# Minibinder variants against ScpB

The target was the SMC-Scp complex subunit ScpB.

Target sequence: MLKSKIEAILFMSGEPVGAARFAKILGVKIGAVESALEELKSDYAGRGIRLIRHNDAWQLGTAPEASDAIESLVKSEFSDELSKAALEVLSIIAYKGPLTRTEIEYIRGVNSSFILRSLLLRGLIERMENPKDARSYLYRVSVDFIKHLGLENIGELPEWESFHKAPVPAPEDEKSIEADAANHNKNPAA

Starting binder: MTKKEKTTKQANEIVDEIVNGPGEISISELYENAKRRAKDDPDLDPKKIVAAVFGVMAIRLLERN

Predicted starting complex, target first:
Amino acid sequence: MLKSKIEAILFMSGEPVGAARFAKILGVKIGAVESALEELKSDYAGRGIRLIRHNDAWQLGTAPEASDAIESLVKSEFSDELSKAALEVLSIIAYKGPLTRTEIEYIRGVNSSFILRSLLLRGLIERMENPKDARSYLYRVSVDFIKHLGLENIGELPEWESFHKAPVPAPEDEKSIEADAANHNKNPAA
Amino acid sequence: MTKKEKTTKQANEIVDEIVNGPGEISISELYENAKRRAKDDPDLDPKKIVAAVFGVMAIRLLERN
Repeated sequence: MLKSKIEAILFMSGEPVGAARFAKILGVKIGAVESALEELKSDYAGRGIRLIRHNDAWQLGTAPEASDAIESLVKSEFSDELSKAALEVLSIIAYKGPLTRTEIEYIRGVNSSFILRSLLLRGLIERMENPKDARSYLYRVSVDFIKHLGLENIGELPEWESFHKAPVPAPEDEKSIEADAANHNKNPAA
Repeated sequence: MTKKEKTTKQANEIVDEIVNGPGEISISELYENAKRRAKDDPDLDPKKIVAAVFGVMAIRLLERN
């Protein structure tokens, strides 16, 4: 039960997750989470998906022996071509980054997890720790992206400074969201 | 028309082509398109057109909300 919940969170996250974060989310002791993670890692032995520990975080990833197949898939999807959606995400991050996945998804109005992973694989964006919230990562364009555009720095993008300084569109602030949640009626019929 | 206005016009046309087209474009193809558009016009710089494409896309999305 705990192991399957951890697996589901790993699948949905798309990012490395620390044992402490699992413990907080699931309301269990960190030792139980660590035991479940080690068991889950063993369960993935020999499979095409593996559970990888990197420092103090855990992430699902593809098996090394599947690399030829993954490379073929990436090549078939990316003959140096970007989808409209990937170009949108890349443009948003270039102008407003660093941004969390939630912020990117709010601007786009759709889930962006797959596209973010694709852009990371291509080396066009990079992920960094969020100093304001250890539960999430920030995404920014890579040096390779800047070089690929033939720029010396990101500020050479048209009107970059003006749009970069503008407030990031985001869900209503946490206080408004909390107030809305508190104001949701508690009608038993609903 | 200013250099900036010309550049923005070209970038908007490219973004319209991307939005209305087959749905994929390489960064290399984007540069080749910009080079074609800048050919014989000293006010246009292909590098600036490509950069403006990213700007047009970002601005359209940000202003949509």

All structures here were modeled, so every effect on binding is a prediction rather than a measurement.

## Round 1: I25T

The binder's loop residue I25 made a backbone hydrogen bond with target L82 and rested against L87. Grafting I25T onto the starting sequence improved its predicted grip. T25 kept the hydrogen bond and packed against L82 instead, while binder S26 and I27 lost contacts and binder E29 no longer sat near the like-charged target E81. The smaller side chain may have let the loop settle more comfortably. I25T entered the parent sequence.

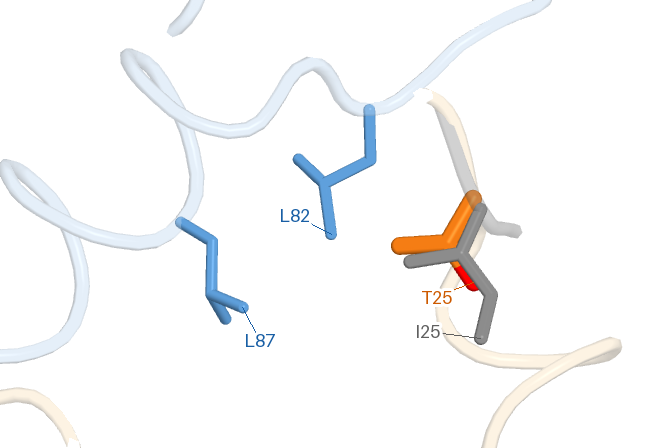
I25T beside target L82 and L87, with the old side chain gray, the new one orange and target residues blue. Dashes in these pictures mark polar contacts in a single prediction; the text follows the consensus of the predictions, so the two can differ.

## Round 2: T25W

Tryptophan replaced the threonine lying against target L82. T25W was predicted to be unfavorable for binding. The backbone bond to L82 survived, but the packing disappeared, as did the hydrogen bond between binder G23 and target K84. The indole was probably too bulky for this loop, and T25 stayed.

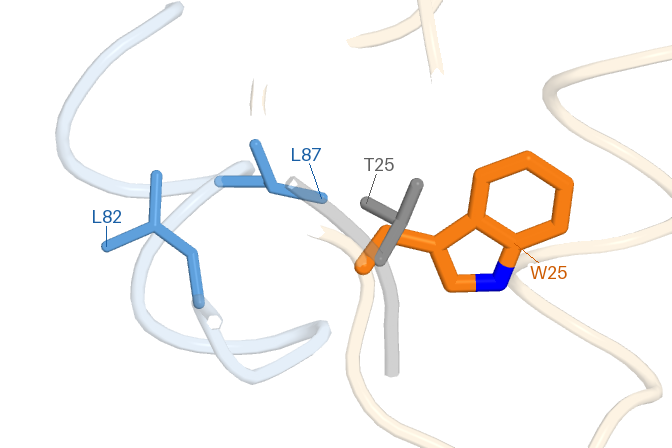
T25W with target L82 and L87.

## Round 3: A58F

A58, on the binder's third helix, touched target S91 and Y95. For A58F, the computed verdict was favorable. The ring kept both contacts and also reached target I92, K96 and F163, although binder L62 lost its hold on K96 and I107. Phenylalanine likely filled a largely nonpolar hollow that a methyl group had left open. It was carried forward.

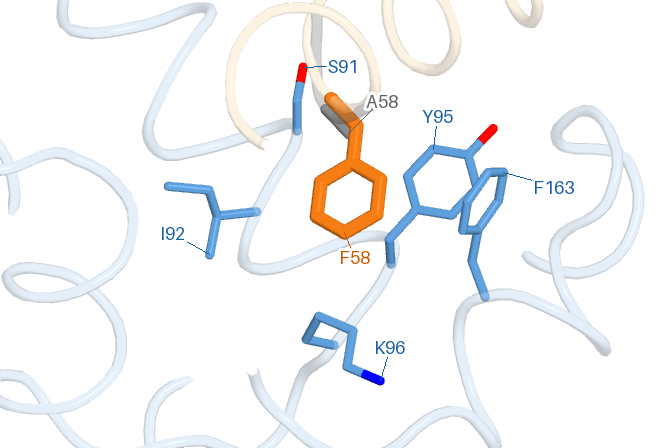
A58F with target S91, I92, Y95, K96 and F163.

## Round 4: V19I/S26K/M57L

In the binder, V19 on the first helix touched target K84, loop residue S26 touched D80, and M57 on the third helix met L87, E88 and S91. Compared with the parent sequence, V19I/S26K/M57L was predicted to reduce affinity sharply. I19 made a backbone hydrogen bond to target K84 and K26 added target E81, but L57 retained only L87. Losing methionine's flexible reach may have mattered, though no mutation was isolated. All were dropped.

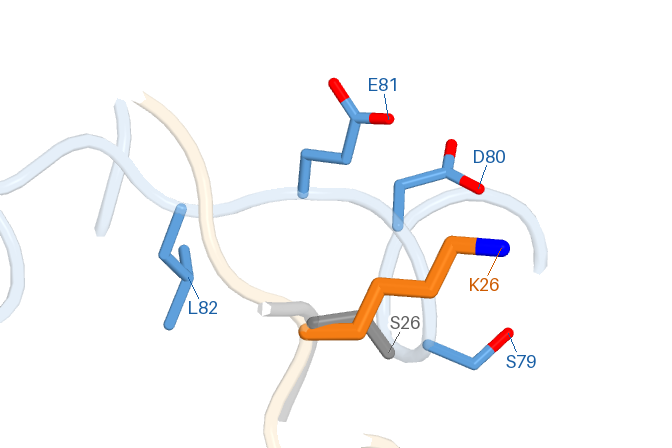
S26K with target S79, D80, E81 and L82.

## Round 5: F58D

Aspartate replaced the binder ring seated among target S91, I92, Y95, K96 and F163. The modeled affinity of F58D came out far behind that of the parent sequence. The binder could no longer be placed reliably, leaving no contacts to interpret. Presumably a short carboxylate both gave up the ring's packing and was costly to bury. F58 remained.

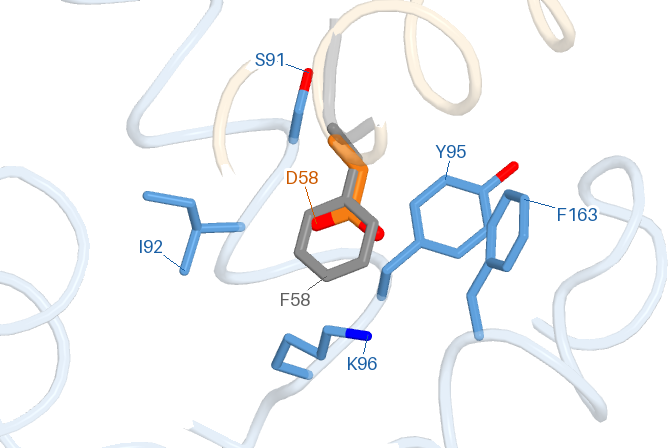
F58D with target S91, I92, Y95, K96 and F163.

## Round 6: Y31H

Y31, on the binder's second helix, only grazed target L149. Introducing Y31H tightened the predicted hold on the target. H31 packed against L149 and hydrogen-bonded to the backbone of target H148. The smaller ring apparently put a polar group at a useful distance from that backbone, and the mutation was kept.

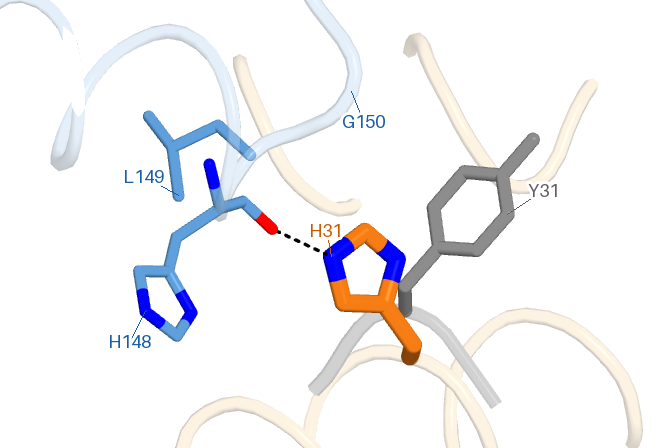
Y31H with target H148, L149 and G150.

## Round 7: G55M

G55, in the binder's third helix, made only glancing contact with target Y95. G55M was computed to be neutral for binding. Methionine spread across target Y95, P158, E159 and F163, while binder M57 lost target S91. The added contacts did not explain the flat result, although ordering a flexible side chain may have offset them. The parent sequence was unchanged.

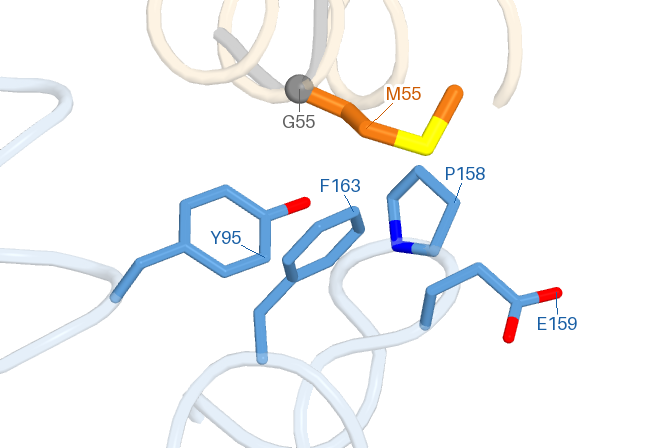
G55M with target Y95, P158, E159 and F163.

## Round 8: L61K

L61, further along the same binder helix, lay against target E88 and I92. The predicted verdict on L61K was unfavorable. Lysine kept E88, reached target I107 and R108, and hydrogen-bonded to the R108 backbone. However, it left I92, and binder R64 lost its own bond to that backbone. A charged group was probably a poor exchange for nonpolar packing here, and L61K was set aside.

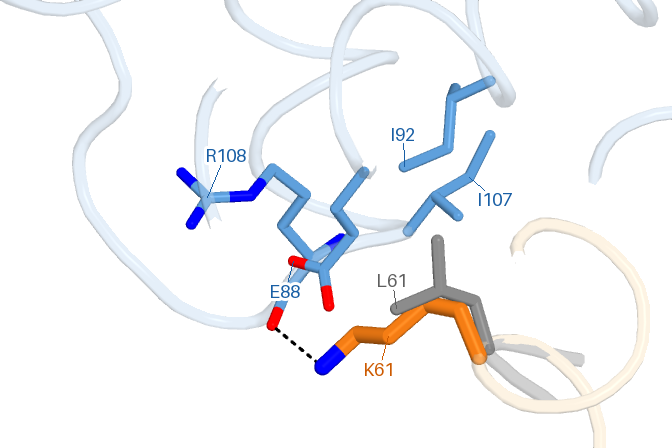
L61K with target E88, I92, I107 and R108.

## Round 9: E24K/G55M/L61V

The binder's loop residue E24 touched target S83 and sat near the similarly negative E81. Binder G55 skimmed target Y95, and L61 met target E88 and I92. Relative to the parent sequence, E24K/G55M/L61V was predicted to enhance affinity.

K24 formed a salt bridge with target E81, M55 again covered target Y95, P158, E159 and F163, and V61 added target I107 while retaining E88 and I92. Turning repulsion into attraction was a plausible contributor, particularly as G55M alone had been neutral, but the effects could not be separated. All three were carried forward.

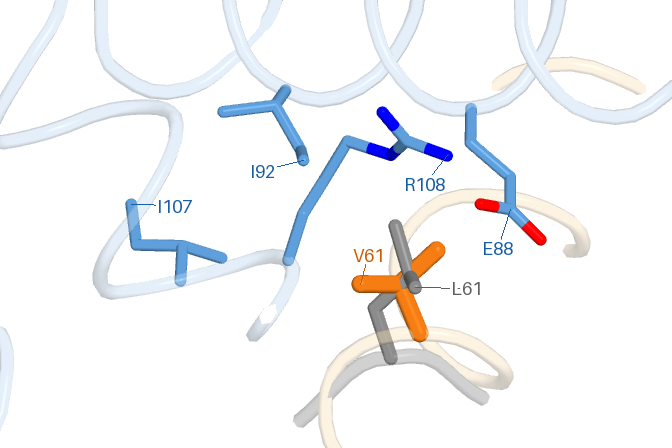
L61V with target E88, I92, I107 and R108.

## Round 10: F58Y/V61I/R64K

On the binder's third helix, F58 occupied the hollow by target Y95, and V61 touched target E88, I92 and I107. Binder R64 formed a salt bridge with E88, close to the target's positive K84 and R108. The expected affinity of F58Y/V61I/R64K came out about even with the parent sequence. Y58 and I61 kept their predecessors' partners, as such conservative changes often do. K64 lost both the salt bridge and the proximity to R108, which may have canceled out. None was adopted.

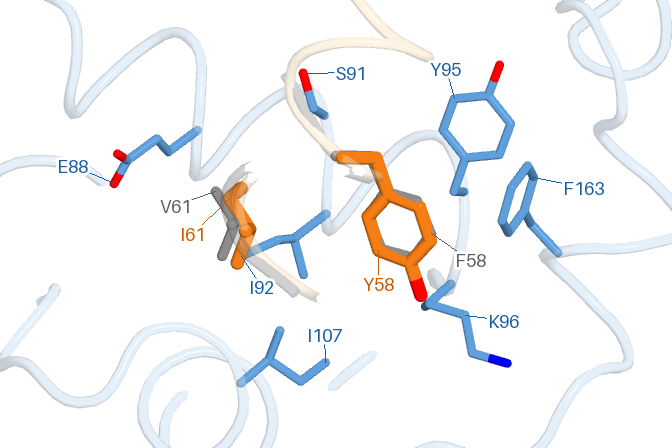
F58Y/V61I with target E88, S91, I92, Y95, K96, I107 and F163.

## Round 11: R64K

Here only binder R64, paired with target E88 near K84 and R108, was changed. Placing R64K in the parent sequence left its modeled grip essentially unchanged. This time lysine held the E88 salt bridge, while still lying near K84. Either positive side chain seemed adequate, and R64 stayed.

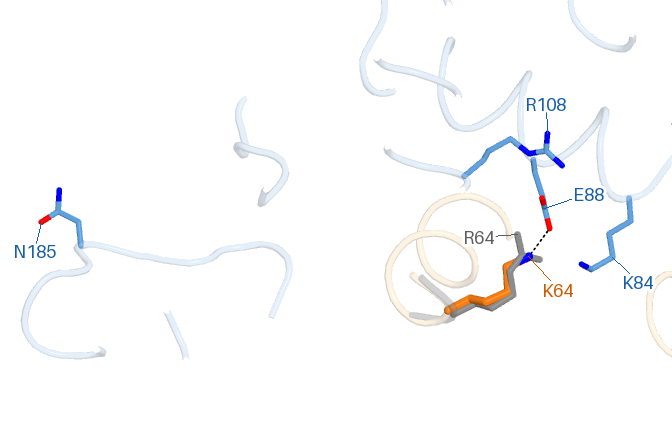
R64K with target K84, E88, R108 and N185.

## Round 12: A51L/F58H/R64H

A51, on the binder's third helix, brushed target Y95, L157 and P158, while binder F58 filled its hollow and R64 paired with target E88. A51L/F58H/R64H was unfavorable for predicted binding. L51 packed against target L149, L151, L157 and P158, but H58 lost target S91 and I92, and H64 found no lasting partner. Those losses may have outweighed leucine's packing, or the leucine itself may have shifted the helix. The set was discarded.

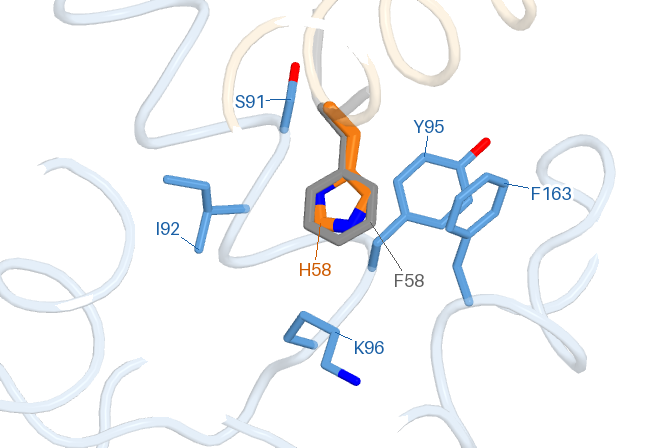
F58H with target S91, I92, Y95, K96 and F163.

## Round 13: I27Y

I27, on the binder's second helix, contacted target L82 and H148. For I27Y, the modeled verdict was neutral. Y27 kept both, added target L124 and L149, and made a backbone hydrogen bond with target D80, while binder T25 lost target L87. The position evidently had room for a ring, but the contacts did not show why it brought no gain. I27 was retained.

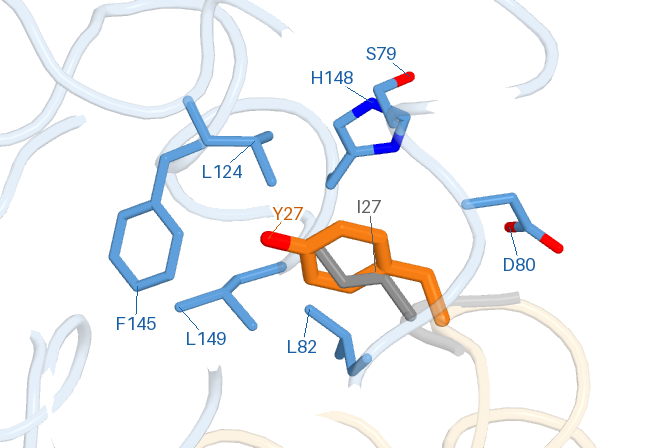
I27Y with target D80, L82, L124, H148 and L149.

## Round 14: A52G/F54H/E63F

In the binder's third helix, F54 nestled among target L87, L90, S91, F145 and L149, with a backbone hydrogen bond to S91. Binder A52 scarcely reached target P158, and binder E63 had no consistent contact. Against the parent sequence, A52G/F54H/E63F was predicted to lower affinity greatly.

H54 hydrogen-bonded to S91 but no longer packed against it or L87, and neither G52 nor F63 gained anything. A polar ring likely suited this greasy patch poorly, though glycine could also have destabilized the helix. None was kept.

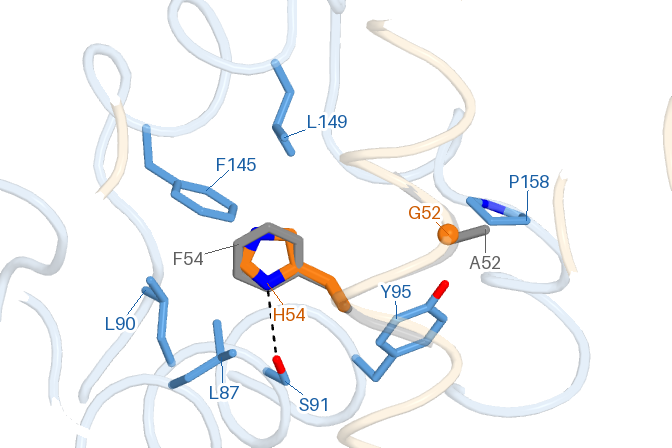
F54H/A52G with target L87, L90, S91, Y95, F145, L149 and P158.

## Round 15: A52I/F54L/F58D

These mutations replaced binder A52, at the fringe of target P158, together with both phenylalanines, which flanked target S91. The computed affinity of A52I/F54L/F58D fell far behind that of the parent sequence. No dependable bound arrangement emerged. F58D had done the same alone in an earlier parent and could have accounted for this, so little could be inferred about A52I or F54L. The parent sequence stood.

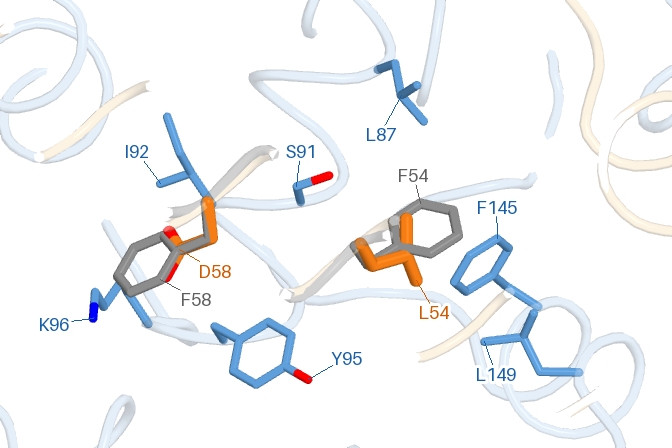
F54L/F58D with target L87, S91, I92, Y95, K96, F145 and L149.

## Round 16: N65Q

The binder's C-terminal N65 hydrogen-bonded to the backbones of target I107 and R108. Adding N65Q to the parent sequence left its predicted grip about the same. Q65 bonded only to I107, suggesting that the R108 bond contributed little at this probably mobile end. N65 stayed.

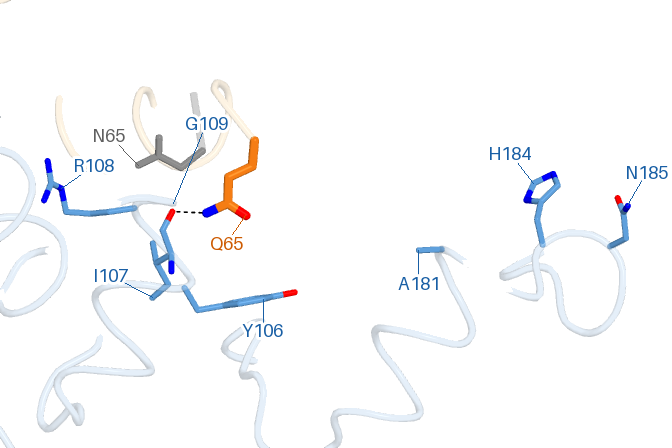
N65Q with target Y106, I107, R108 and G109.

## E24K/I25T/Y31H/G55M/A58F/L61V

The best design overall was the parent sequence established in round 9, which ranked far above the start in predicted binding and had a confidently modeled interface.

Final binder: MTKKEKTTKQANEIVDEIVNGPGKTSISELHENAKRRAKDDPDLDPKKIVAAVFMVMFIRVLERN

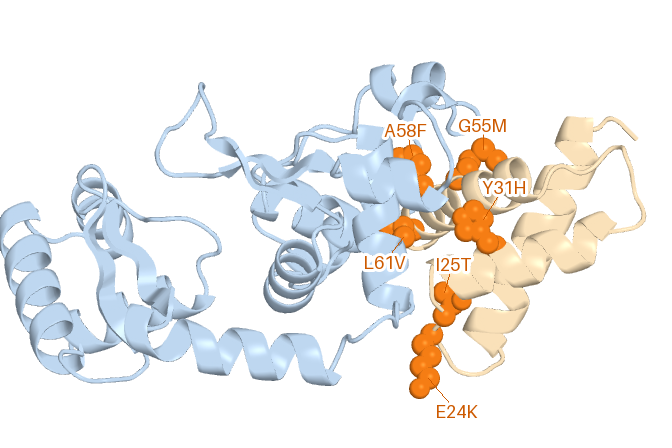
The final complex, with the target pale blue, the binder pale orange and side chains that differ from the start as orange spheres.

The predictions favored a nonpolar face on the binder's third helix, with F54 against target L87, L90, F145 and L149, and F58 against target I92, Y95, K96 and F163. The case for a large aromatic was clearest at position 58, where tyrosine also appeared acceptable. Binder position 61 suited an aliphatic side chain touching target I92, and methionines at 55 and 57 extended the face, although M55 alone gave no gain.

Around that core, the models preferred a small threonine at binder position 25, its backbone paired with target L82, and histidine at 31, reaching the backbone of target H148. Positive side chains at binder positions 24 and 64 complemented target E81 and E88, though the benefit of neither charge was isolated.

The predictions argued against aspartate at binder position 58, tryptophan at 25 and lysine at 61. Histidine at 54 or 58 and leucine at 57 were suspect, but only from combined mutations. Extra contacts from positions 27 or 55 were not enough by themselves to raise predicted affinity.